# A nanobody against a PTS glucitol/sorbitol transporter subunit IIA

The target is subunit IIA of the PTS glucitol/sorbitol transporter from an unclassified Ligilactobacillus.

Target sequence: MKAVVKEIGSDALQQGDPFLVLFEEDAAPMLRQVAVLQQFIDRTPVTLQAGKQIMIGDQEYTITFIGPVANENLITIGHTVLVFDDVPAEPRHNGIYLTPKRIPRIEPGMTITYGEE

Starting nanobody, numbered sequentially along the chain: QVKLEESGGGLVQAGGSLRLSCAASGRTFSISAMGWFRQTPGKERELVAAITWRRGSTHYADSVKGRFTISRDNAKSTVYLQMNSLKPEDTAVYYCAAYDTFDSKEYWGPGTQVTVSS

Computed backbone of the complex, before any changes:
Amino acid sequence: MKAVVKEIGSDALQQGDPFLVLFEEDAAPMLRQVAVLQQFIDRTPVTLQAGKQIMIGDQEYTITFIGPVANENLITIGHTVLVFDDVPAEPRHNGIYLTPKRIPRIEPGMTITYGEE
Amino acid sequence: QVKLEESGGGLVQAGGSLRLSCAASGRTFSISAMGWFRQTPGKERELVAAITWRRGSTHYADSVKGRFTISRDNAKSTVYLQMNSLKPEDTAVYYCAAYDTFDSKEYWGPGTQVTVSS
């Protein structure tokens, strides 16, 4: 699965929060300000799991944990929460936890590749 | 796990004002945005105003800009809609909504009727 970043909400990149919320471009208006909007250019289904990779532009991340609804939400509605931090005792249900713990540089026109690299 | 409860609706004359409140309860620590939507019969629900929880960034529908103000009280997990210079076309059921990043779900209140008479 591969997407292009189309829009970055004014609050999508909040200081101190180690995560990004992503939706497709048709997200409800309330969600646009807190999210990165992506448009999928390749919807070939993927099953994400620990050890698989996510690419954000040329920035490589490895999945350390994936929440119980994360694969379904990514595939069906294009919604995910990418977490650049350690896995807590009670992980987010739609979270994809990643290493390294560095918030990516992100801008419109970048690609996001989910799995298979 | 998030419950929303609106108050402050009612009947008001054109040119008047109302203040809506929406209190969130339950798991509120991961709410990232809240907003007000409205619906008239035969139309889809439309966004009226939204506010982000941490920065307080606001967004308004063009039809209400300059007349409505959204605000929040983080300590009370409450969002407000101050509606001034009300018009008959503002008549609708007003719904509070919240987005929770913990379970990635939108939560909705039961709605409150606002009726603006000419």
């Amino acid at each position: 699965m591969k997407a292009v970043v189309k829009e970055i909400g004014s609050d999508a990149l909040q200081q101190g929060d180690p995560f990004l919320v992503l939706f497709e471009e048709d997200a409800a208006p309330m969600l646009r300000q807190v999210a990165v909007l992506q448009q999928f250019i390749d919807r070939t289904p993927v099953t994400l799991q620990a050890g698989k990779q996510i690419m954000i532009g040329d920035q490589e991340y490895t999945i350390t944990f994936i929440g119980p609804v994360a694969n379904e939400n990514l595939i069906t509605i294009g919604h995910t929460v990418l977490v650049f931090d350690d896995v807590p005792a009670e992980p987010r249900h739609n979270g994809i936890y990643l290493t390294p713990k560095r918030i990516p540089r992100i801008e419109p026109g970048m690609t996001i590749t989910y799995g298979e690299e | 796990q998030v419950k929303l409860e609106e108050s402050g609706g009612g009947l008001v004359q054109a040119g008047g004002s109302l203040r809506l409140s929406c209190a969130a309860s339950g798991r509120t620590f991961s709410i990232s945005a809240m907003g007000w939507f409205r619906q008239t019969p035969g139309k889809e629900r439309e966004l009226v105003a939204a506010i982000t929880w941490r920065r307080g960034s606001t967004h308004y529908a063009d039809s209400v800009k300059g007349r409505f103000t959204i605000s929040r009280d983080n300590a009370k997990s409450t969002v407000y809609l101050q509606m001034n210079s009300l018009k008959p076309e503002d008549t609708a059921v007003y719904y509070c909504a919240a987005y929770d990043t913990f379970d990635s779900k939108e939560y909705w209140g039961p709605g409150t009727q606002v009726t603006v008479s000419s």

All structures here are computer models, and the binding outcomes are predictions drawn from them, not measurements.

## CDR2 and its neighbors

Versus the starting sequence, G35N+G56A+S57G was predicted to bind worse. Binder Ser57 had donated a hydrogen bond to target Asp11, Gly35 had grazed target Met30, and Gly56 had made no consistent contact. The mutant could not be docked reliably, so its contacts were unknown. Losing the serine hydroxyl or crowding either glycine site could have contributed. The starting sequence remained the parent.

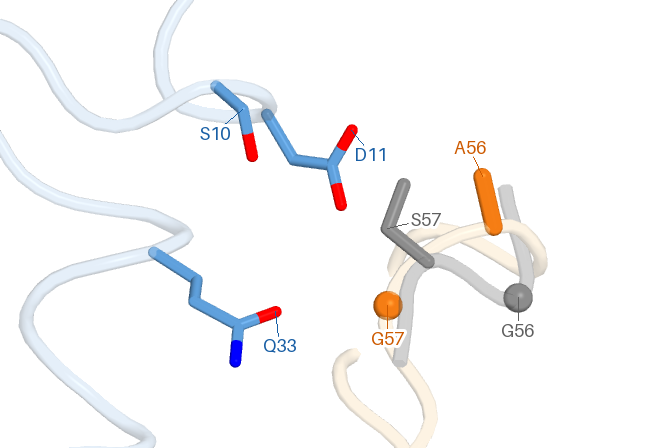
S57G and G56A near target Ser10, Asp11 and Gln33, with old side chains in gray, new ones in orange and target residues in blue. Here and below, any dashes link polar atoms that lie close in one sampled model; some don't hold up in repeat predictions, and the text doesn't count them.

With R54K+S104G applied, predicted binding went up, and this mutant became the parent sequence. In CDR2, Lys54 preserved the arginine's salt bridge to target Asp17, as a positive side chain can, while packing only on Gln14. In CDR3, Gly104 gave up the serine's hydrogen bonds and packing with target His79 and Asn94. Meanwhile, binder Ala33, Thr58 and Tyr99 gained contacts with target Val34, Gln33 and His79, respectively. The nanobody may have settled more snugly, but neither substitution could be credited alone.

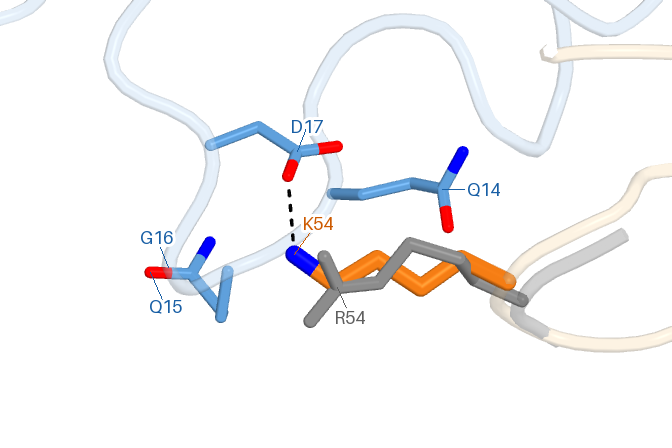
R54K beside target Gln14, Gln15, Gly16 and Asp17.

In the S32L variant, modeled recognition of the target was better. Ser32, in CDR1, had only brushed target Val34, whereas leucine packed against Phe19, Val21 and Val34. A larger nonpolar side chain probably suited this greasy patch because it covered surface that a small polar one could not. Binder Leu47 also gained packing on target Met30, and Arg55 a hydrogen bond to target Gln14. Leu32 was carried forward.

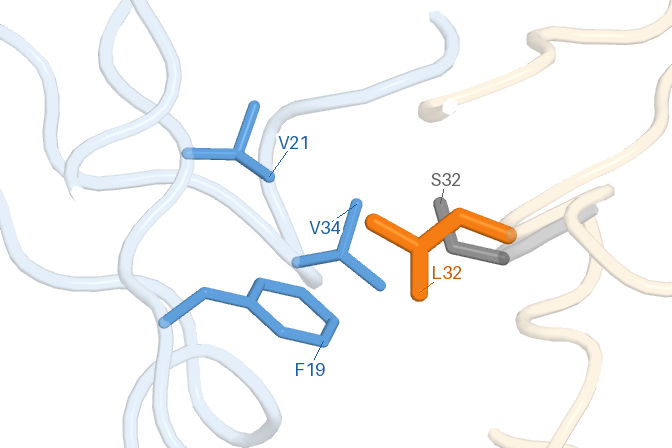
S32L with target Phe19, Val21 and Val34.

Versus the parent sequence, W53M was predicted to bind about equally well. Neither tryptophan nor methionine at this CDR2 position held a lasting contact with the target, which may explain the indifference. Hydrogen bonds from binder Arg55 to target Gln14 and from the Phe102 backbone to target Asn94 disappeared without evident cost. The parent kept Trp53.

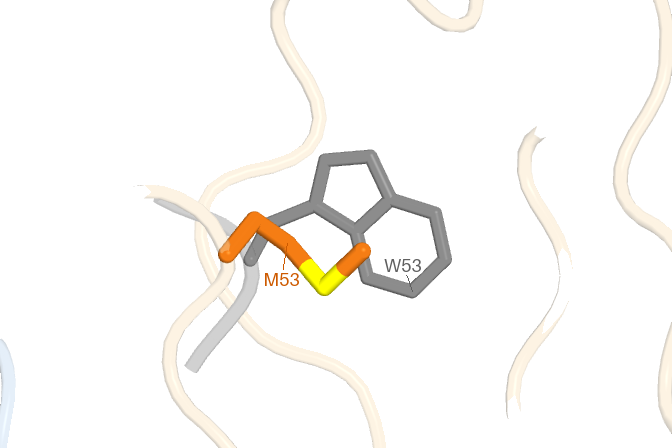
W53M, with no target residue close enough to be drawn.

## CDR3 and the target's Met30 helix

When G35D+F102Y was applied, predicted binding fell sharply, and the mutant was dropped. In CDR3, Tyr102 retained the phenylalanine's backbone hydrogen bonds to target His93 and Asn94, added a hydrogen bond to His93, and lost packing on Pro91. Asp35, like the glycine, scarcely reached target Met30, but the binder's framework residues Phe37 and Leu47 both lost their packing on that methionine. A charge beside this hydrophobic cluster was a plausible cause, though the aspartate was not tested alone.

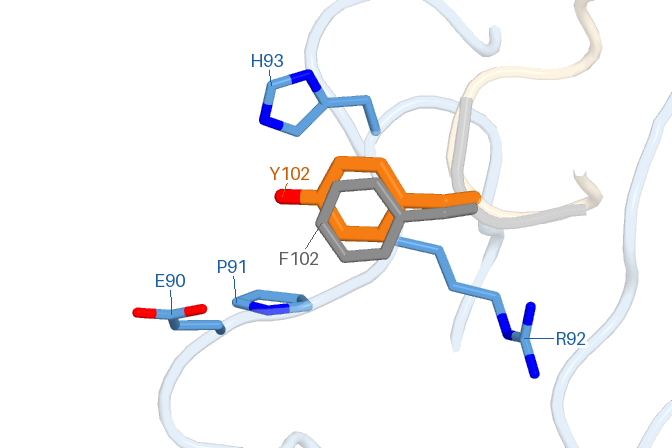
F102Y beside target Glu90, Pro91, Arg92 and His93.

In the H59S+F102E+E106L variant, recognition was predicted to be intact. Glu102 traded aromatic packing on target Pro91, Arg92 and His93 for a salt bridge to Arg92, and kept the backbone hydrogen bond to His93. Binder Leu106 rested on target Met30 as the glutamate had, while position 59 stayed at the fringe of target Gln33. The binder's Gly104 lost a backbone hydrogen bond that it had by then made to target His79. Gains and losses may have canceled, and the parent sequence stood.

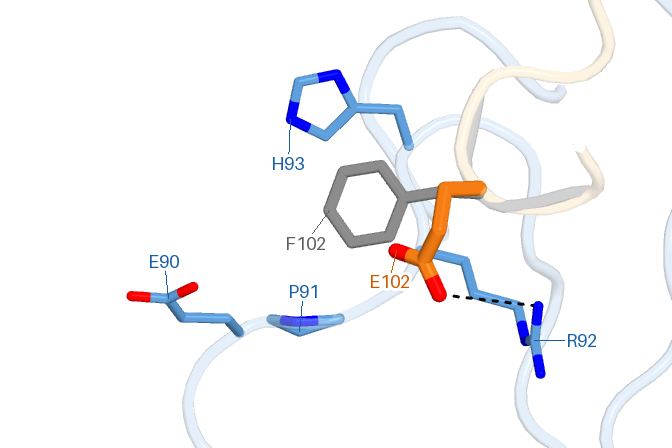
F102E alongside target Glu90, Pro91, Arg92 and His93.

## CDR2 and the target's Asp11 loop

Compared with the parent sequence, R55Q was expected to bind about as well. Binder Arg55 had packed on target Asp11 and Gln14 and hydrogen-bonded to Gln14; glutamine kept only the Asp11 packing. The bond from binder Gly104 to target His79 also went. Despite the acidic neighbor, a positive charge at position 55 appeared dispensable. The substitution was not adopted.

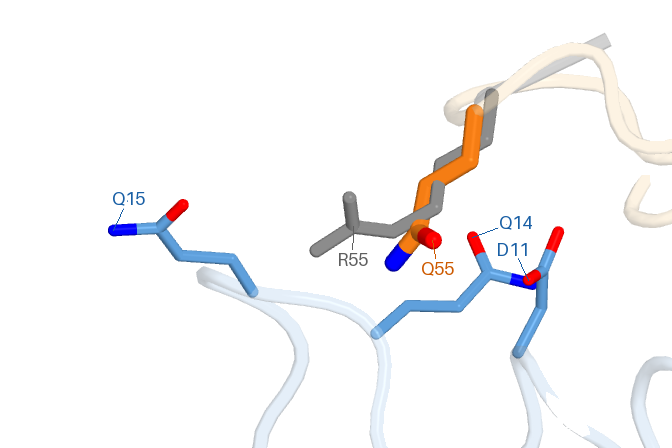
R55Q near target Asp11, Gln14 and Gln15.

With T52S+W53P+K54R applied, modeled binding went down steeply. In the parent, Thr52 had hydrogen-bonded to target Asp11 and packed on Asp11 and Val34, while Lys54 had paired with target Asp17. The mutant yielded no trustworthy complex and was discarded. Arg54 had already formed that salt bridge in the starting design, and serine retains a hydroxyl, so suspicion fell on Pro53. Proline restricts the backbone and could have distorted CDR2, even from a position without steady target contact.

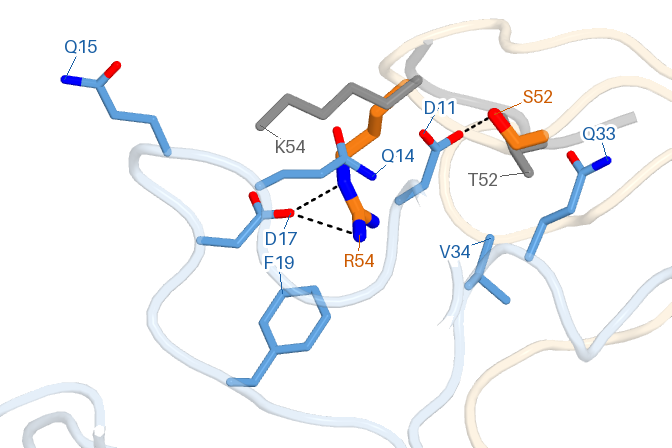
T52S and K54R with nearby target residues, including Asp11, Asp17 and Val34.

In the G35R+T52L+D103N variant, predicted recognition was far poorer, and the parent sequence was retained. The binding orientation was too uncertain to assign contacts. Leu52 lacked the hydroxyl that had bonded to target Asp11, and Arg35 put a long, charged side chain where glycine had sat beside target Met30. Binder Asp103 had made only glancing contacts, including with target His93 and Asn94. The first two substitutions looked more disruptive, although this was the third different replacement of Gly35 to appear in a weaker mutant without being isolated.

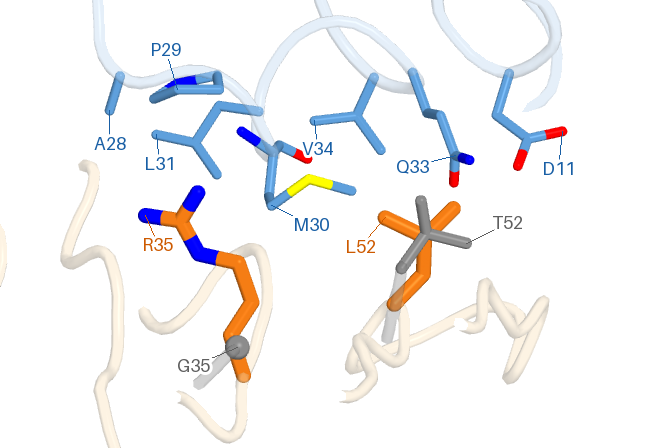
T52L and G35R near target Asp11, Pro29, Met30 and Val34.

## The Asp11 and Arg92 loops

Versus the parent sequence, T52S+S57G+F102Y was computed to bind about equally well and was not kept. Binder Ser52 maintained the hydrogen bond to target Asp11 but lost packing on Val34, while Gly57 gave up its own bond to Asp11. Tyr102 again hydrogen-bonded to target His93, and Thr101 gained packing on target Phe19. The hydroxyl at position 52 thus seemed sufficient for Asp11. Tolerance of S57G and F102Y here also pointed toward their companion substitutions as the cause of the earlier declines.

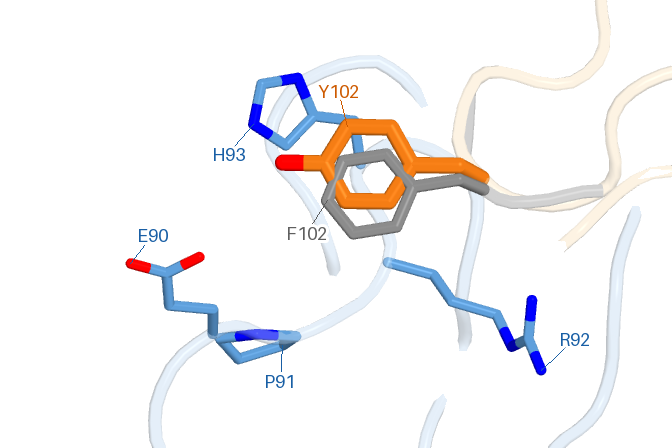
F102Y next to target Glu90, Pro91, Arg92 and His93.

When R55H was applied to the binder, predicted binding stayed flat. Histidine packed on target Asp11 and Gln14 as arginine had, but made no hydrogen bond to Gln14. Together with the glutamine mutant, this suggested that the bond contributed little. Arg55 stayed in the parent.

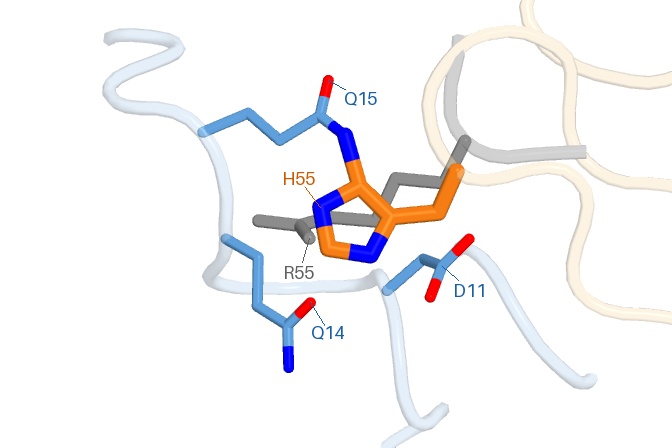
R55H near target Asp11, Gln14 and Gln15.

In the F102L variant, modeled recognition was essentially unchanged. Leucine packed only on target Arg92, losing the ring's contacts with Pro91 and His93 and the backbone bond to Asn94. The backbone hydrogen bond to His93 survived, as it had with tyrosine and glutamate. Position 102 therefore seemed to rely more on its main chain than on an aromatic ring. The parent kept phenylalanine.

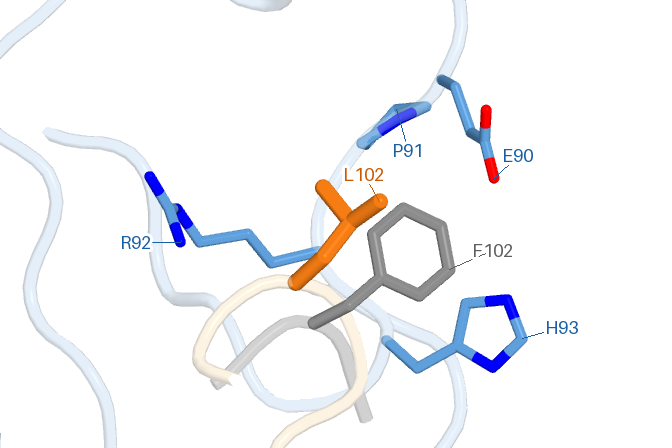
F102L beside target Glu90, Pro91, Arg92 and His93.

Relative to the parent sequence, L32Y+R55W was predicted to bind far worse. Binder Tyr32 still packed on target Phe19, Val21 and Val34, but Trp55 left target Asp11 and Gln14 for Gln15. Binder Thr52 lost both its hydrogen bond and its packing with Asp11. Either bulky ring could have pushed CDR2 off that aspartate, and neither was carried forward.

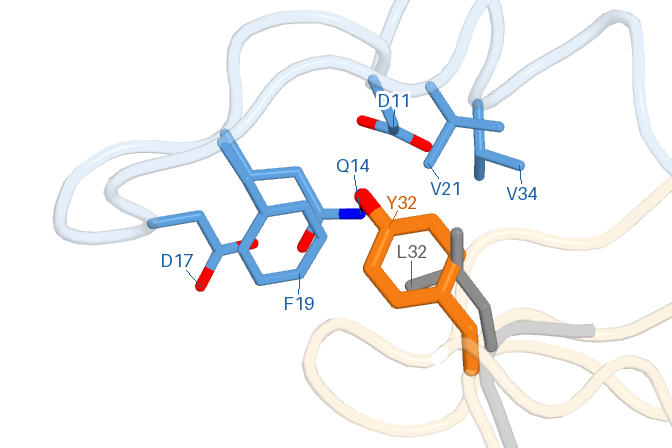
L32Y with target Phe19, Val21 and Val34, and nearby Asp11, Gln14 and Asp17.

## Around the rim of the interface

With D103T applied, predicted binding went up, giving a new parent sequence. Like the aspartate, Thr103 in CDR3 only skimmed target His93 and Asn94, so its own contacts did not explain the gain. Elsewhere, binder Arg27 formed a salt bridge with target Glu90 and Lys54 packed on target Gln14, while hydrogen bonds to target Gln14, Asn94 and His79 were lost. Removing a negative charge may have eased the approach to the loop bearing Glu90.

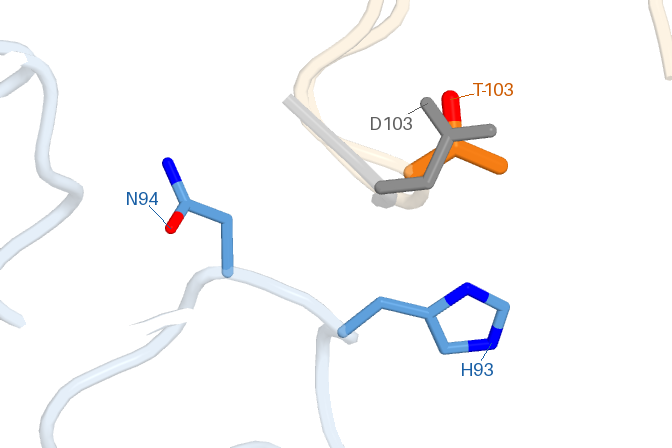
D103T near target His93 and Asn94.

In the T52S+H59S+E106I variant, computed recognition was better, and all three substitutions joined the parent sequence. Binder Ser52 held the hydrogen bond to target Asp11 but released Val34, on which binder Ala33 now packed. Ser59 remained marginal near target Gln33, and Ile106 replaced glutamate against target Met30. Binder Thr101 gained packing on target Phe19, while Phe37 lost it on target Pro29. A nonpolar partner for methionine made chemical sense, but Leu106, Ser52 and Ser59 had each appeared in neutral mutants, so the source of the gain stayed uncertain.

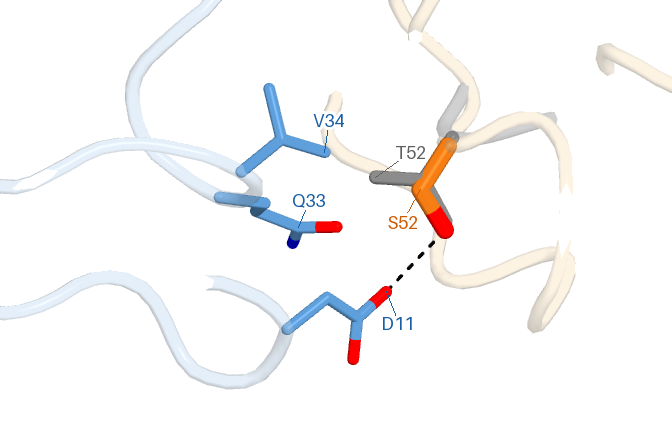
T52S with target Asp11, Gln33 and Val34.

Versus this parent sequence, L32I+S59H+G104S was predicted to bind about equally well. Binder Ile32 kept target Phe19 and Val34 but lost Val21. His59 packed on the target's Arg32 and Ser104 on its Asn94, while binder Lys54 and Arg55 gained contacts with target Gln15 and Gln14, respectively. These peripheral additions may have offset thinner hydrophobic packing. The parent was retained.

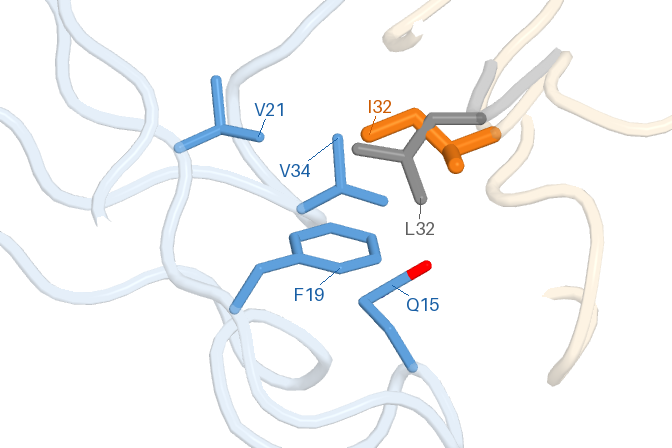
L32I near target Gln15, Phe19, Val21 and Val34.

## What this target wants from a binder

The best design carried S32L+T52S+R54K+H59S+D103T+S104G+E106I. It had a confidently modeled interface and was predicted to bind far better than the starting nanobody.

Final sequence: QVKLEESGGGLVQAGGSLRLSCAASGRTFSILAMGWFRQTPGKERELVAAISWKRGSTSYADSVKGRFTISRDNAKSTVYLQMNSLKPEDTAVYYCAAYDTFTGKIYWGPGTQVTVSS

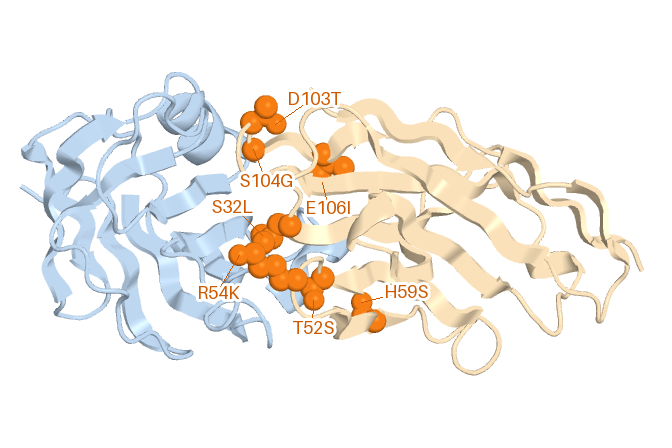
The final complex, with the target in pale blue, the binder in pale orange and side chains that differ from the start as orange spheres.

The predictions favor nonpolar cover for two target surfaces. The Phe19, Val21 and Val34 patch suited a medium aliphatic side chain at binder position 32, supported by Ala33, Tyr99 and Thr101. Target Met30 was surrounded by binder Phe37, Leu47, Ala50, Ala97 and Ile106, with glycine the safest choice at neighboring position 35.

Around those surfaces, the models favor a small hydroxyl side chain at binder position 52 for target Asp11, backed by Ser57, and a positive residue at 54 for target Asp17. Binder Tyr99 hydrogen-bonded to target His79, Thr101 to target Arg92, and the backbone at 102 to target His93, while binder Arg27 paired with target Glu90. Threonine was preferred over aspartate at binder position 103, and positions 55, 59 and 102 accepted some variety.

The predictions argue against polar or charged residues at binder position 35, leucine at 52, proline at 53, and large aromatics at 32 and 55 together. Each warning came from a mutant with several substitutions, so none was established alone.